Client: How does a nanobody grip a face built mostly of strands, where greasy side chains that favor burial alternate with polar ones that need partners? My target is the bacterial UPF0237 protein ENN66_06895, or possibly one domain of it.

Target: MDYNNNQADKDLAVVLVVGRDRSGIVAQISDFLWKEEINIEDISQKIMQGIFVMAMLVDLANARSDLGVLAPKIEKLGDKIGLSIQIQHQRIFTAMHRV

Starting nanobody: DVQLVESGGGLVQPGGSLRLSCAASGRTARISIMGWFRQAPGKAREFVVAITRAGRAVDAVSLEGRFTISRDNAKNTVYLQINSLRPEDTAVYYCASVEIDVDEEEEELDEDFYWGQGTLVTVSS

Co-folded model of the target and the binder:
Amino acid sequence: MDYNNNQADKDLAVVLVVGRDRSGIVAQISDFLWKEEINIEDISQKIMQGIFVMAMLVDLANARSDLGVLAPKIEKLGDKIGLSIQIQHQRIFTAMHRV
Amino acid sequence: DVQLVESGGGLVQPGGSLRLSCAASGRTARISIMGWFRQAPGKAREFVVAITRAGRAVDAVSLEGRFTISRDNAKNTVYLQINSLRPEDTAVYYCASVEIDVDEEEEELDEDFYWGQGTLVTVSS
Repeated sequence: MDYNNNQADKDLAVVLVVGRDRSGIVAQISDFLWKEEINIEDISQKIMQGIFVMAMLVDLANARSDLGVLAPKIEKLGDKIGLSIQIQHQRIFTAMHRV
Repeated sequence: DVQLVESGGGLVQPGGSLRLSCAASGRTARISIMGWFRQAPGKAREFVVAITRAGRAVDAVSLEGRFTISRDNAKNTVYLQINSLRPEDTAVYYCASVEIDVDEEEEELDEDFYWGQGTLVTVSS
């Protein structure tokens, strides 16, 4: 177990989900993240007159795959279920490693 | 805070085209979704199209491909190209923005939502 994952070794990223409101969205995306051993740190979502916007703050430090592999996979999941799903690194985490 | 300023509305004939612009000023977030809603006379405001900073667009199914959104991240501006205009497209078009930042200290998401004042599109012969 890597004790310093919480501070120096966190690898924060945001999963952004945009699409028309559909039942079961959160369950399907959470299942994908769980299978990749990705922890969800926070979730924010809003339904705005026919559009669903959700952001998930995740920690990739223990993920089974790196971002280069994860991003195409989660985007493909999005395509299958009719949503735009993207994942991107939070650069602030990288900057803190330089201290 | 973000301010959204729409432009490009006006009167056009059926079958014509318009290009709407929405410029965002102020501090925008690293994660940003911008898009368009419209409100026709006597109707509820409805979603038209949105685009992420990465360029992924989502549109309402009923638009039949007549509406194209694009984004210039350097100018913090989105554009809506509306083609083959119909009288039922007559509406006030509102720009909207969802801005999402990460508070790393609290490990939580900060979301803010902004609306423009609207620009009128009238389709009439």

Consultant: It has to cover the first kind without stranding the second. The structures and binding effects here all come from computation, not experiment. Numbering runs sequentially along each chain, without an antibody scheme.

Client: What does V102L+E104W do in the binder's CDR3?

Consultant: The modelled interaction gets weaker. V102 lies against target L57 and Q90, whereas leucine shifts to V14. Tryptophan takes over those partners, adds L12, and keeps F93 but not I92. Two larger side chains may crowd each other, though neither can be blamed alone.

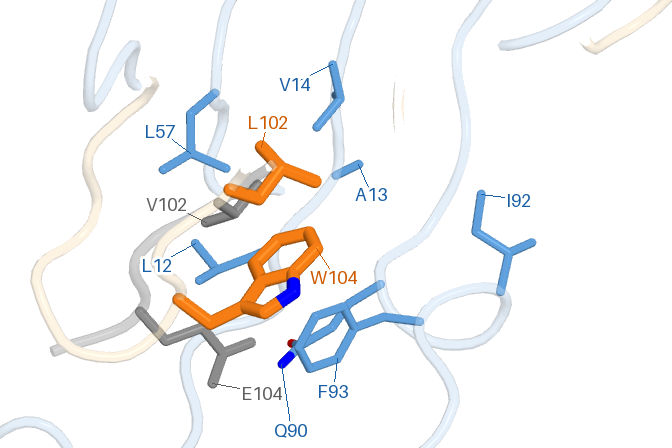
V102L+E104W near target V14, L57, Q90 and F93, with old side chains gray, new ones orange and target residues blue. In every panel, a dashed line is a polar contact in that particular model; some don't hold up in repeat predictions, and the text doesn't count them.

Client: And R56K, in CDR2?

Consultant: Predicted affinity is about unchanged. Lysine preserves arginine's salt bridge to target D79 and its contact with S84, but lets go of Q86. That contact appears dispensable here.

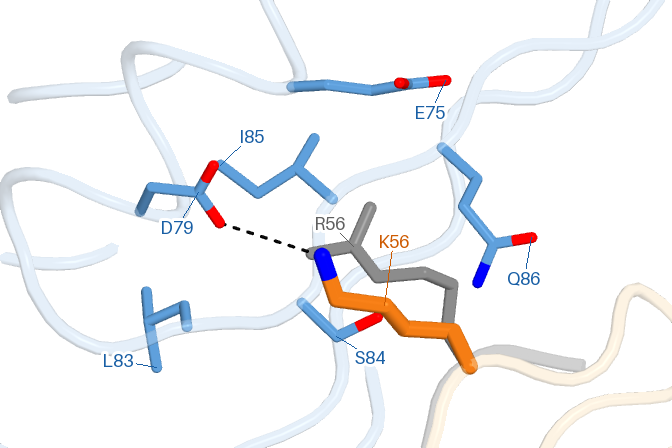
R56K with target D79, S84 and Q86.

Client: What about L109Y, in CDR3?

Consultant: Predicted affinity decreases sharply. L109 nestles among target D42, I43, S44, A55, M56 and L57, with a backbone hydrogen bond to D42. Tyrosine keeps all this and adds a hydrogen bond to the L57 backbone, so its contacts don't explain the drop. Perhaps the rigid ring strains the fit.

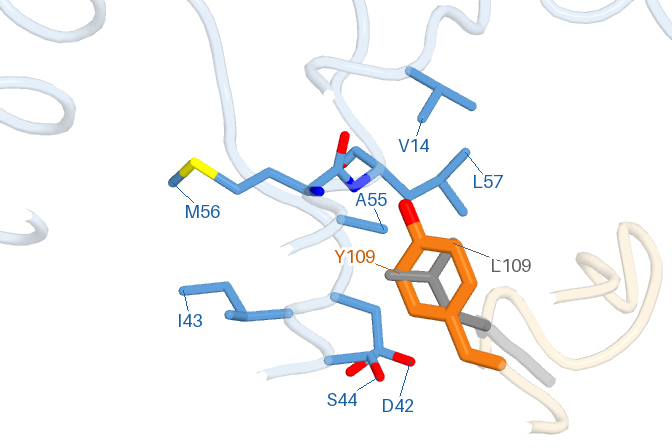
L109Y among target D42, I43, S44, A55, M56 and L57.

Client: How does R30Q in CDR1 fare?

Consultant: The predicted effect is neutral. Arginine rests against target Q90, while glutamine only grazes Q88, H89, Q90 and I92. Neither the charge nor that contact seems to matter much.

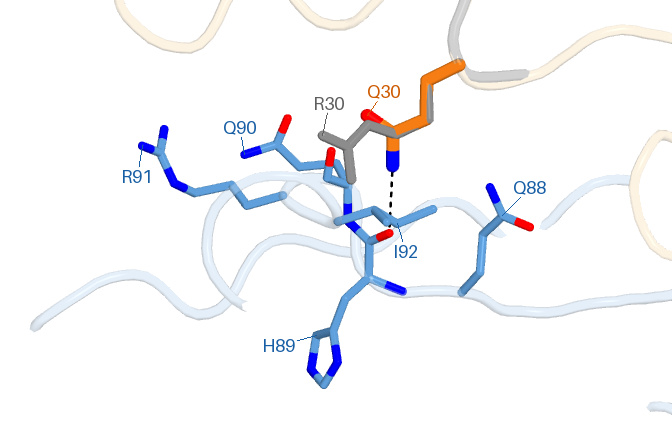
R30Q beside target Q88, H89, Q90 and I92.

Client: Suppose I combine R30K+E104I?

Consultant: The modelled interaction holds about steady. Position 30 moves from target Q90 to F93, while position 104 trades I92 and F93 for Q90 and T94. This edge of the site seems to accept alternative arrangements.

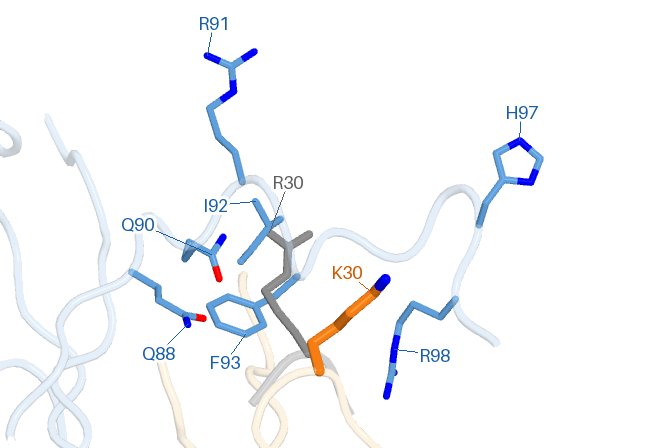
The R30K substitution with target Q90, I92 and F93.

Client: What happens with R56H?

Consultant: It is expected to make little difference. The salt bridge to target D79 disappears, but histidine hydrogen-bonds to S84 and Q86. These bonds may compensate, or the bridge may be worth little, as is common for ion pairs exposed to water.

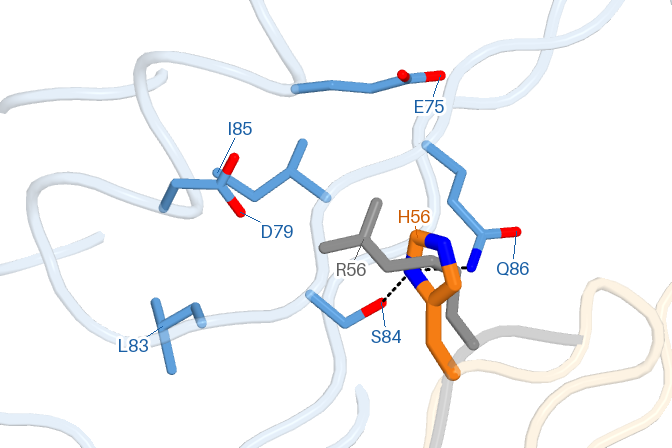
R56H near target D79, S84 and Q86.

Client: And F113L, in CDR3?

Consultant: Predicted affinity increases. Phenylalanine touches target K46 and M48, and leucine only M48. However, binder E111 gains contact with Q45, including a hydrogen bond to its backbone, and binder I33 reaches V53. The smaller hydrophobic side chain plausibly lets its neighbors settle closer. This becomes the best design so far.

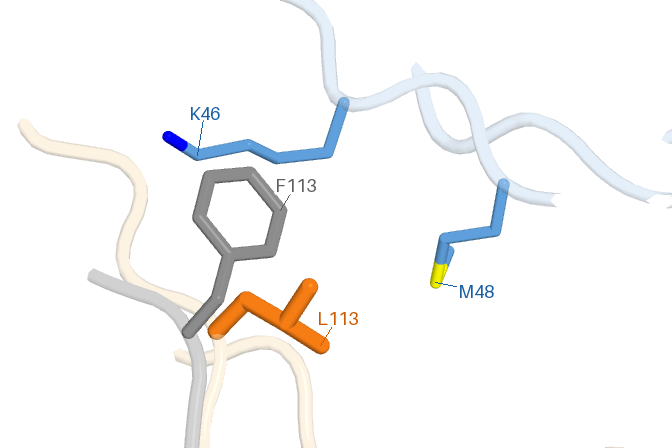
F113L beside target K46 and M48.

Client: With L113 in place, what does E104V do?

Consultant: Predicted affinity hardly moves. Glutamate now sits against target L12 and R91, and valine merely brushes L12 and Q90. The acid appears optional, so this design gives no reason to replace it.

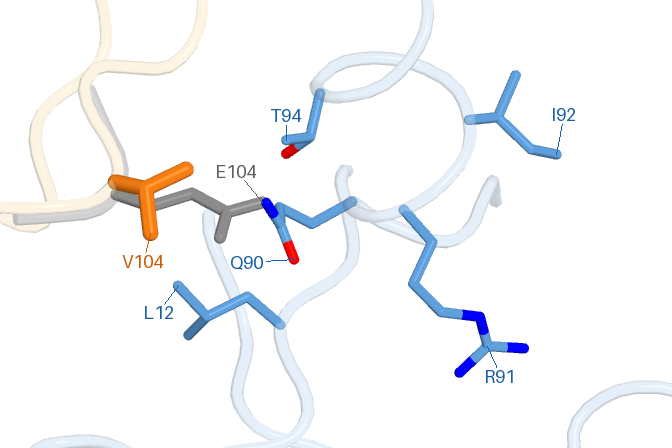
E104V near target L12, Q90 and R91.

Client: How about R56S+D59Y, both in CDR2?

Consultant: The modelled interaction stays much the same. Serine gives up arginine's links to target D79 and Q86 for a hydrogen bond to S84. Position 59 still bonds to R20 through its own backbone, which may be why such a different side chain is tolerated.

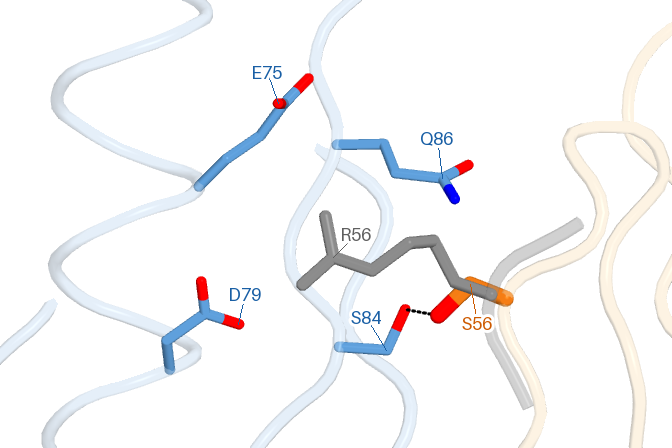
The R56S substitution with target D79, S84 and Q86.

Client: And R56Y?

Consultant: That is expected to hurt. Tyrosine leans on target S84, abandoning D79 and Q86. Elsewhere, binder D59 gains a salt bridge to R20, but binder I33 loses V53 and F37 loses I51. Charge loss alone is an unlikely cause, since histidine and serine are tolerated. The large ring may instead shift the binder's seating.

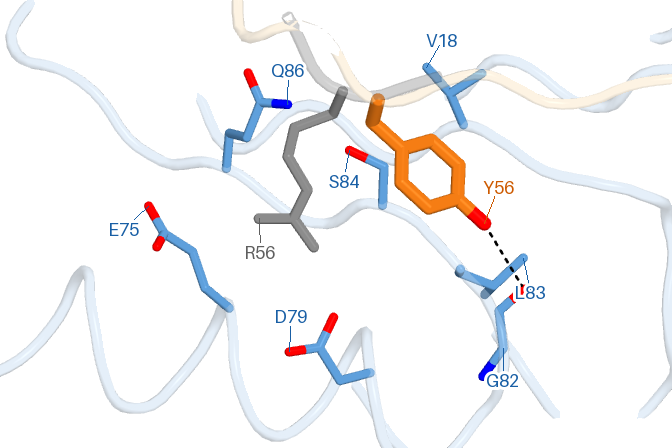
R56Y with target D79, S84 and Q86.

Client: What does L109Y do now that L113 is present?

Consultant: The modelled interaction gets much weaker. Tyrosine hydrogen-bonds to the backbone of target M56 and L57, but loses leucine's contact with I43 and backbone bond to D42. Binder E111 also stops pressing against S44. Both backgrounds suggest that this spot suits a branched aliphatic side chain far better than a phenol ring.

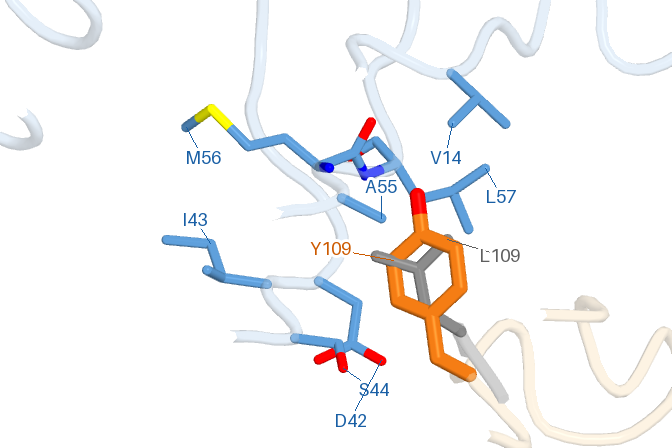
L109Y surrounded by target D42, I43, S44, A55, M56 and L57.

Client: What about V58F+E111R, spanning CDR2 and CDR3?

Consultant: The predicted effect is negative. Phenylalanine extends valine's contact with target V18 to G19, L83 and S84, while binder T52 loses Q86. Arginine retains a hydrogen bond to S44 but drops glutamate's bonds to the Q45 and K46 backbone, and puts a positive charge beside K46. Either substitution could be responsible.

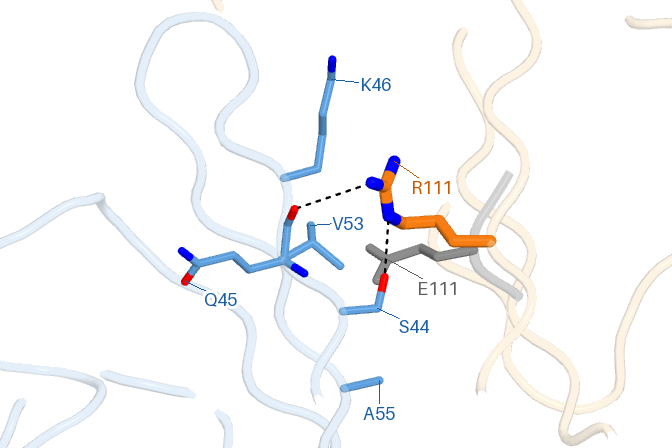
The E111R substitution beside target S44, Q45 and K46.

Client: How does L113H compare?

Consultant: Predicted affinity decreases. Histidine touches target K46 in place of M48, and two gains that came with leucine vanish: binder I33 against V53, and E111's bond to the Q45 backbone. Both rings at this position contact K46 and lack those interactions, suggesting that leucine's shape matters alongside its hydrophobicity.

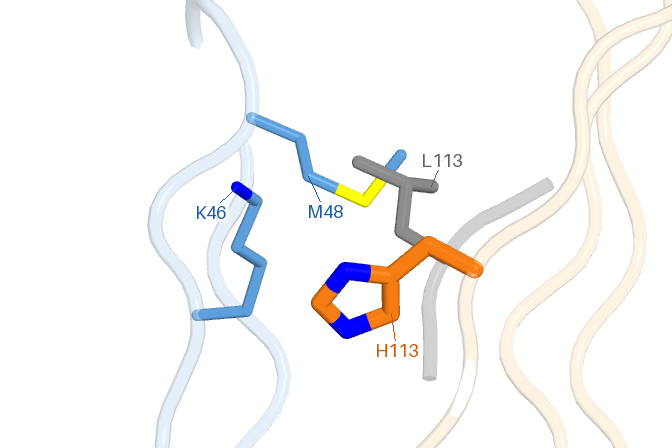
L113H with target K46 and M48.

Client: And E107G+E108F, in CDR3?

Consultant: The pair is expected to hurt. Glycine forfeits a salt bridge to target K10, though it also removes a like charge near E41. E108 hardly reaches the target, but phenylalanine enters the D42–S44 and A55–L57 patch that binder L109 occupies in the best design so far. The loop may be slipping out of register, although the two effects can't be separated.

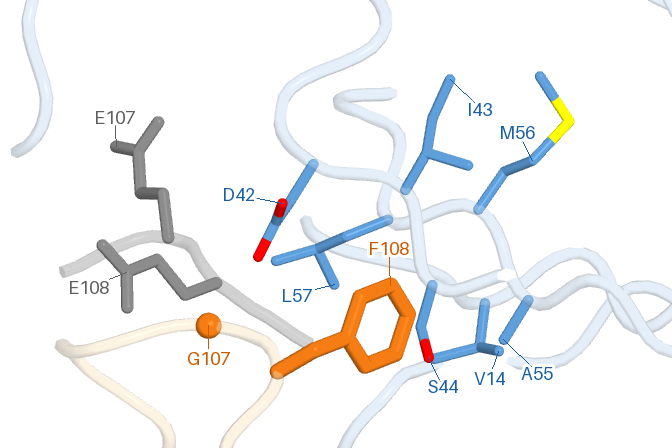
E107G+E108F near target D42, I43, S44, A55, M56 and L57.

Client: What comes of R53N+A54L, in CDR2?

Consultant: The modelled interaction gets stronger. R53 has no stable partner, and A54 only skims target Q86. Asparagine hydrogen-bonds to both Q86 and Q88, and leucine lies against the same two. Amides can both donate and accept hydrogen bonds, so they pair well, and leucine may shield them from water. The credit belongs to the pair, which carries forward into the best design so far.

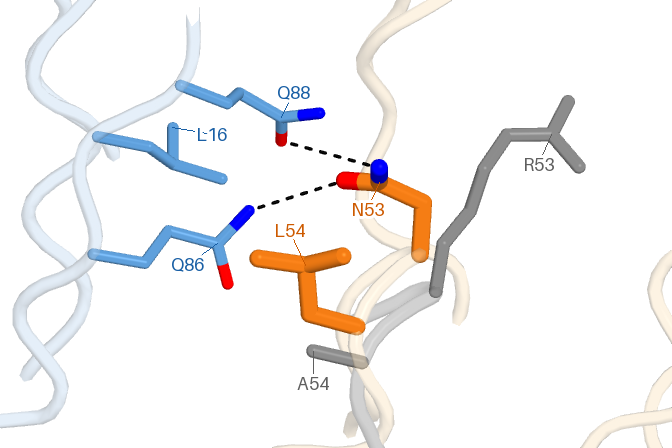
R53N+A54L with target L16, Q86 and Q88.

Client: From there, what does T52L+L54R do in the same loop?

Consultant: The predicted effect is negative. Leucine at 52 adds target V18 and S84 to its contacts, but cannot make threonine's hydrogen bond to Q86. Arginine at 54 bonds to the I87 backbone and keeps Q88, but leaves Q86. Binder N53 loses its Q86 bond too. Depriving that glutamine of partners is a plausible cost, though neither substitution is isolated.

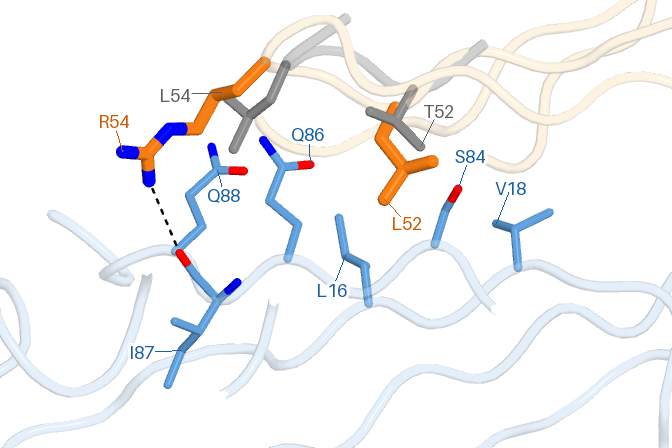
T52L+L54R near target L16, V18, S84, Q86, I87 and Q88.

Client: Which design is best overall?

Consultant: The one carrying R53N+A54L+F113L. Its predicted affinity is far above that of the starting nanobody, and its interface is modelled with confidence.

Final nanobody: DVQLVESGGGLVQPGGSLRLSCAASGRTARISIMGWFRQAPGKAREFVVAITNLGRAVDAVSLEGRFTISRDNAKNTVYLQINSLRPEDTAVYYCASVEIDVDEEEEELDEDLYWGQGTLVTVSS

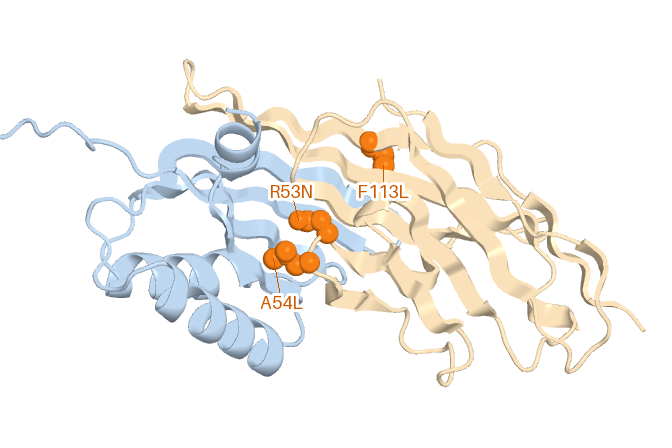
The final complex, with the target pale blue, the binder pale orange and the side chains that differ from the start as orange spheres.

Client: So what does this target want from a binder?

Consultant: The predictions favor compact hydrophobic side chains on its strands: binder L109 between target D42–S44 and A55–L57, and L113 against M48. Binder I31, I33, F37, F47, V98 and I100 cover much of the remaining greasy surface, though their importance is untested.

They also favor hydrogen-bond partners for its polar groups: binder T52 and N53, flanked by L54, at target Q86 and Q88, and binder E111 along S44–K46. That evidence comes mainly from paired substitutions, so it is less certain. Binder positions 30, 56 and 104 are more forgiving, and a salt bridge from 56 seems optional.

The predictions argue most strongly against tyrosine at 109, then against tyrosine at 56 and rings at 113. Bulk at 102 and 104 together, or changes that disturb the loop around 109, also look unfavorable. Extra contacts are not expected to pay when they displace well-matched ones.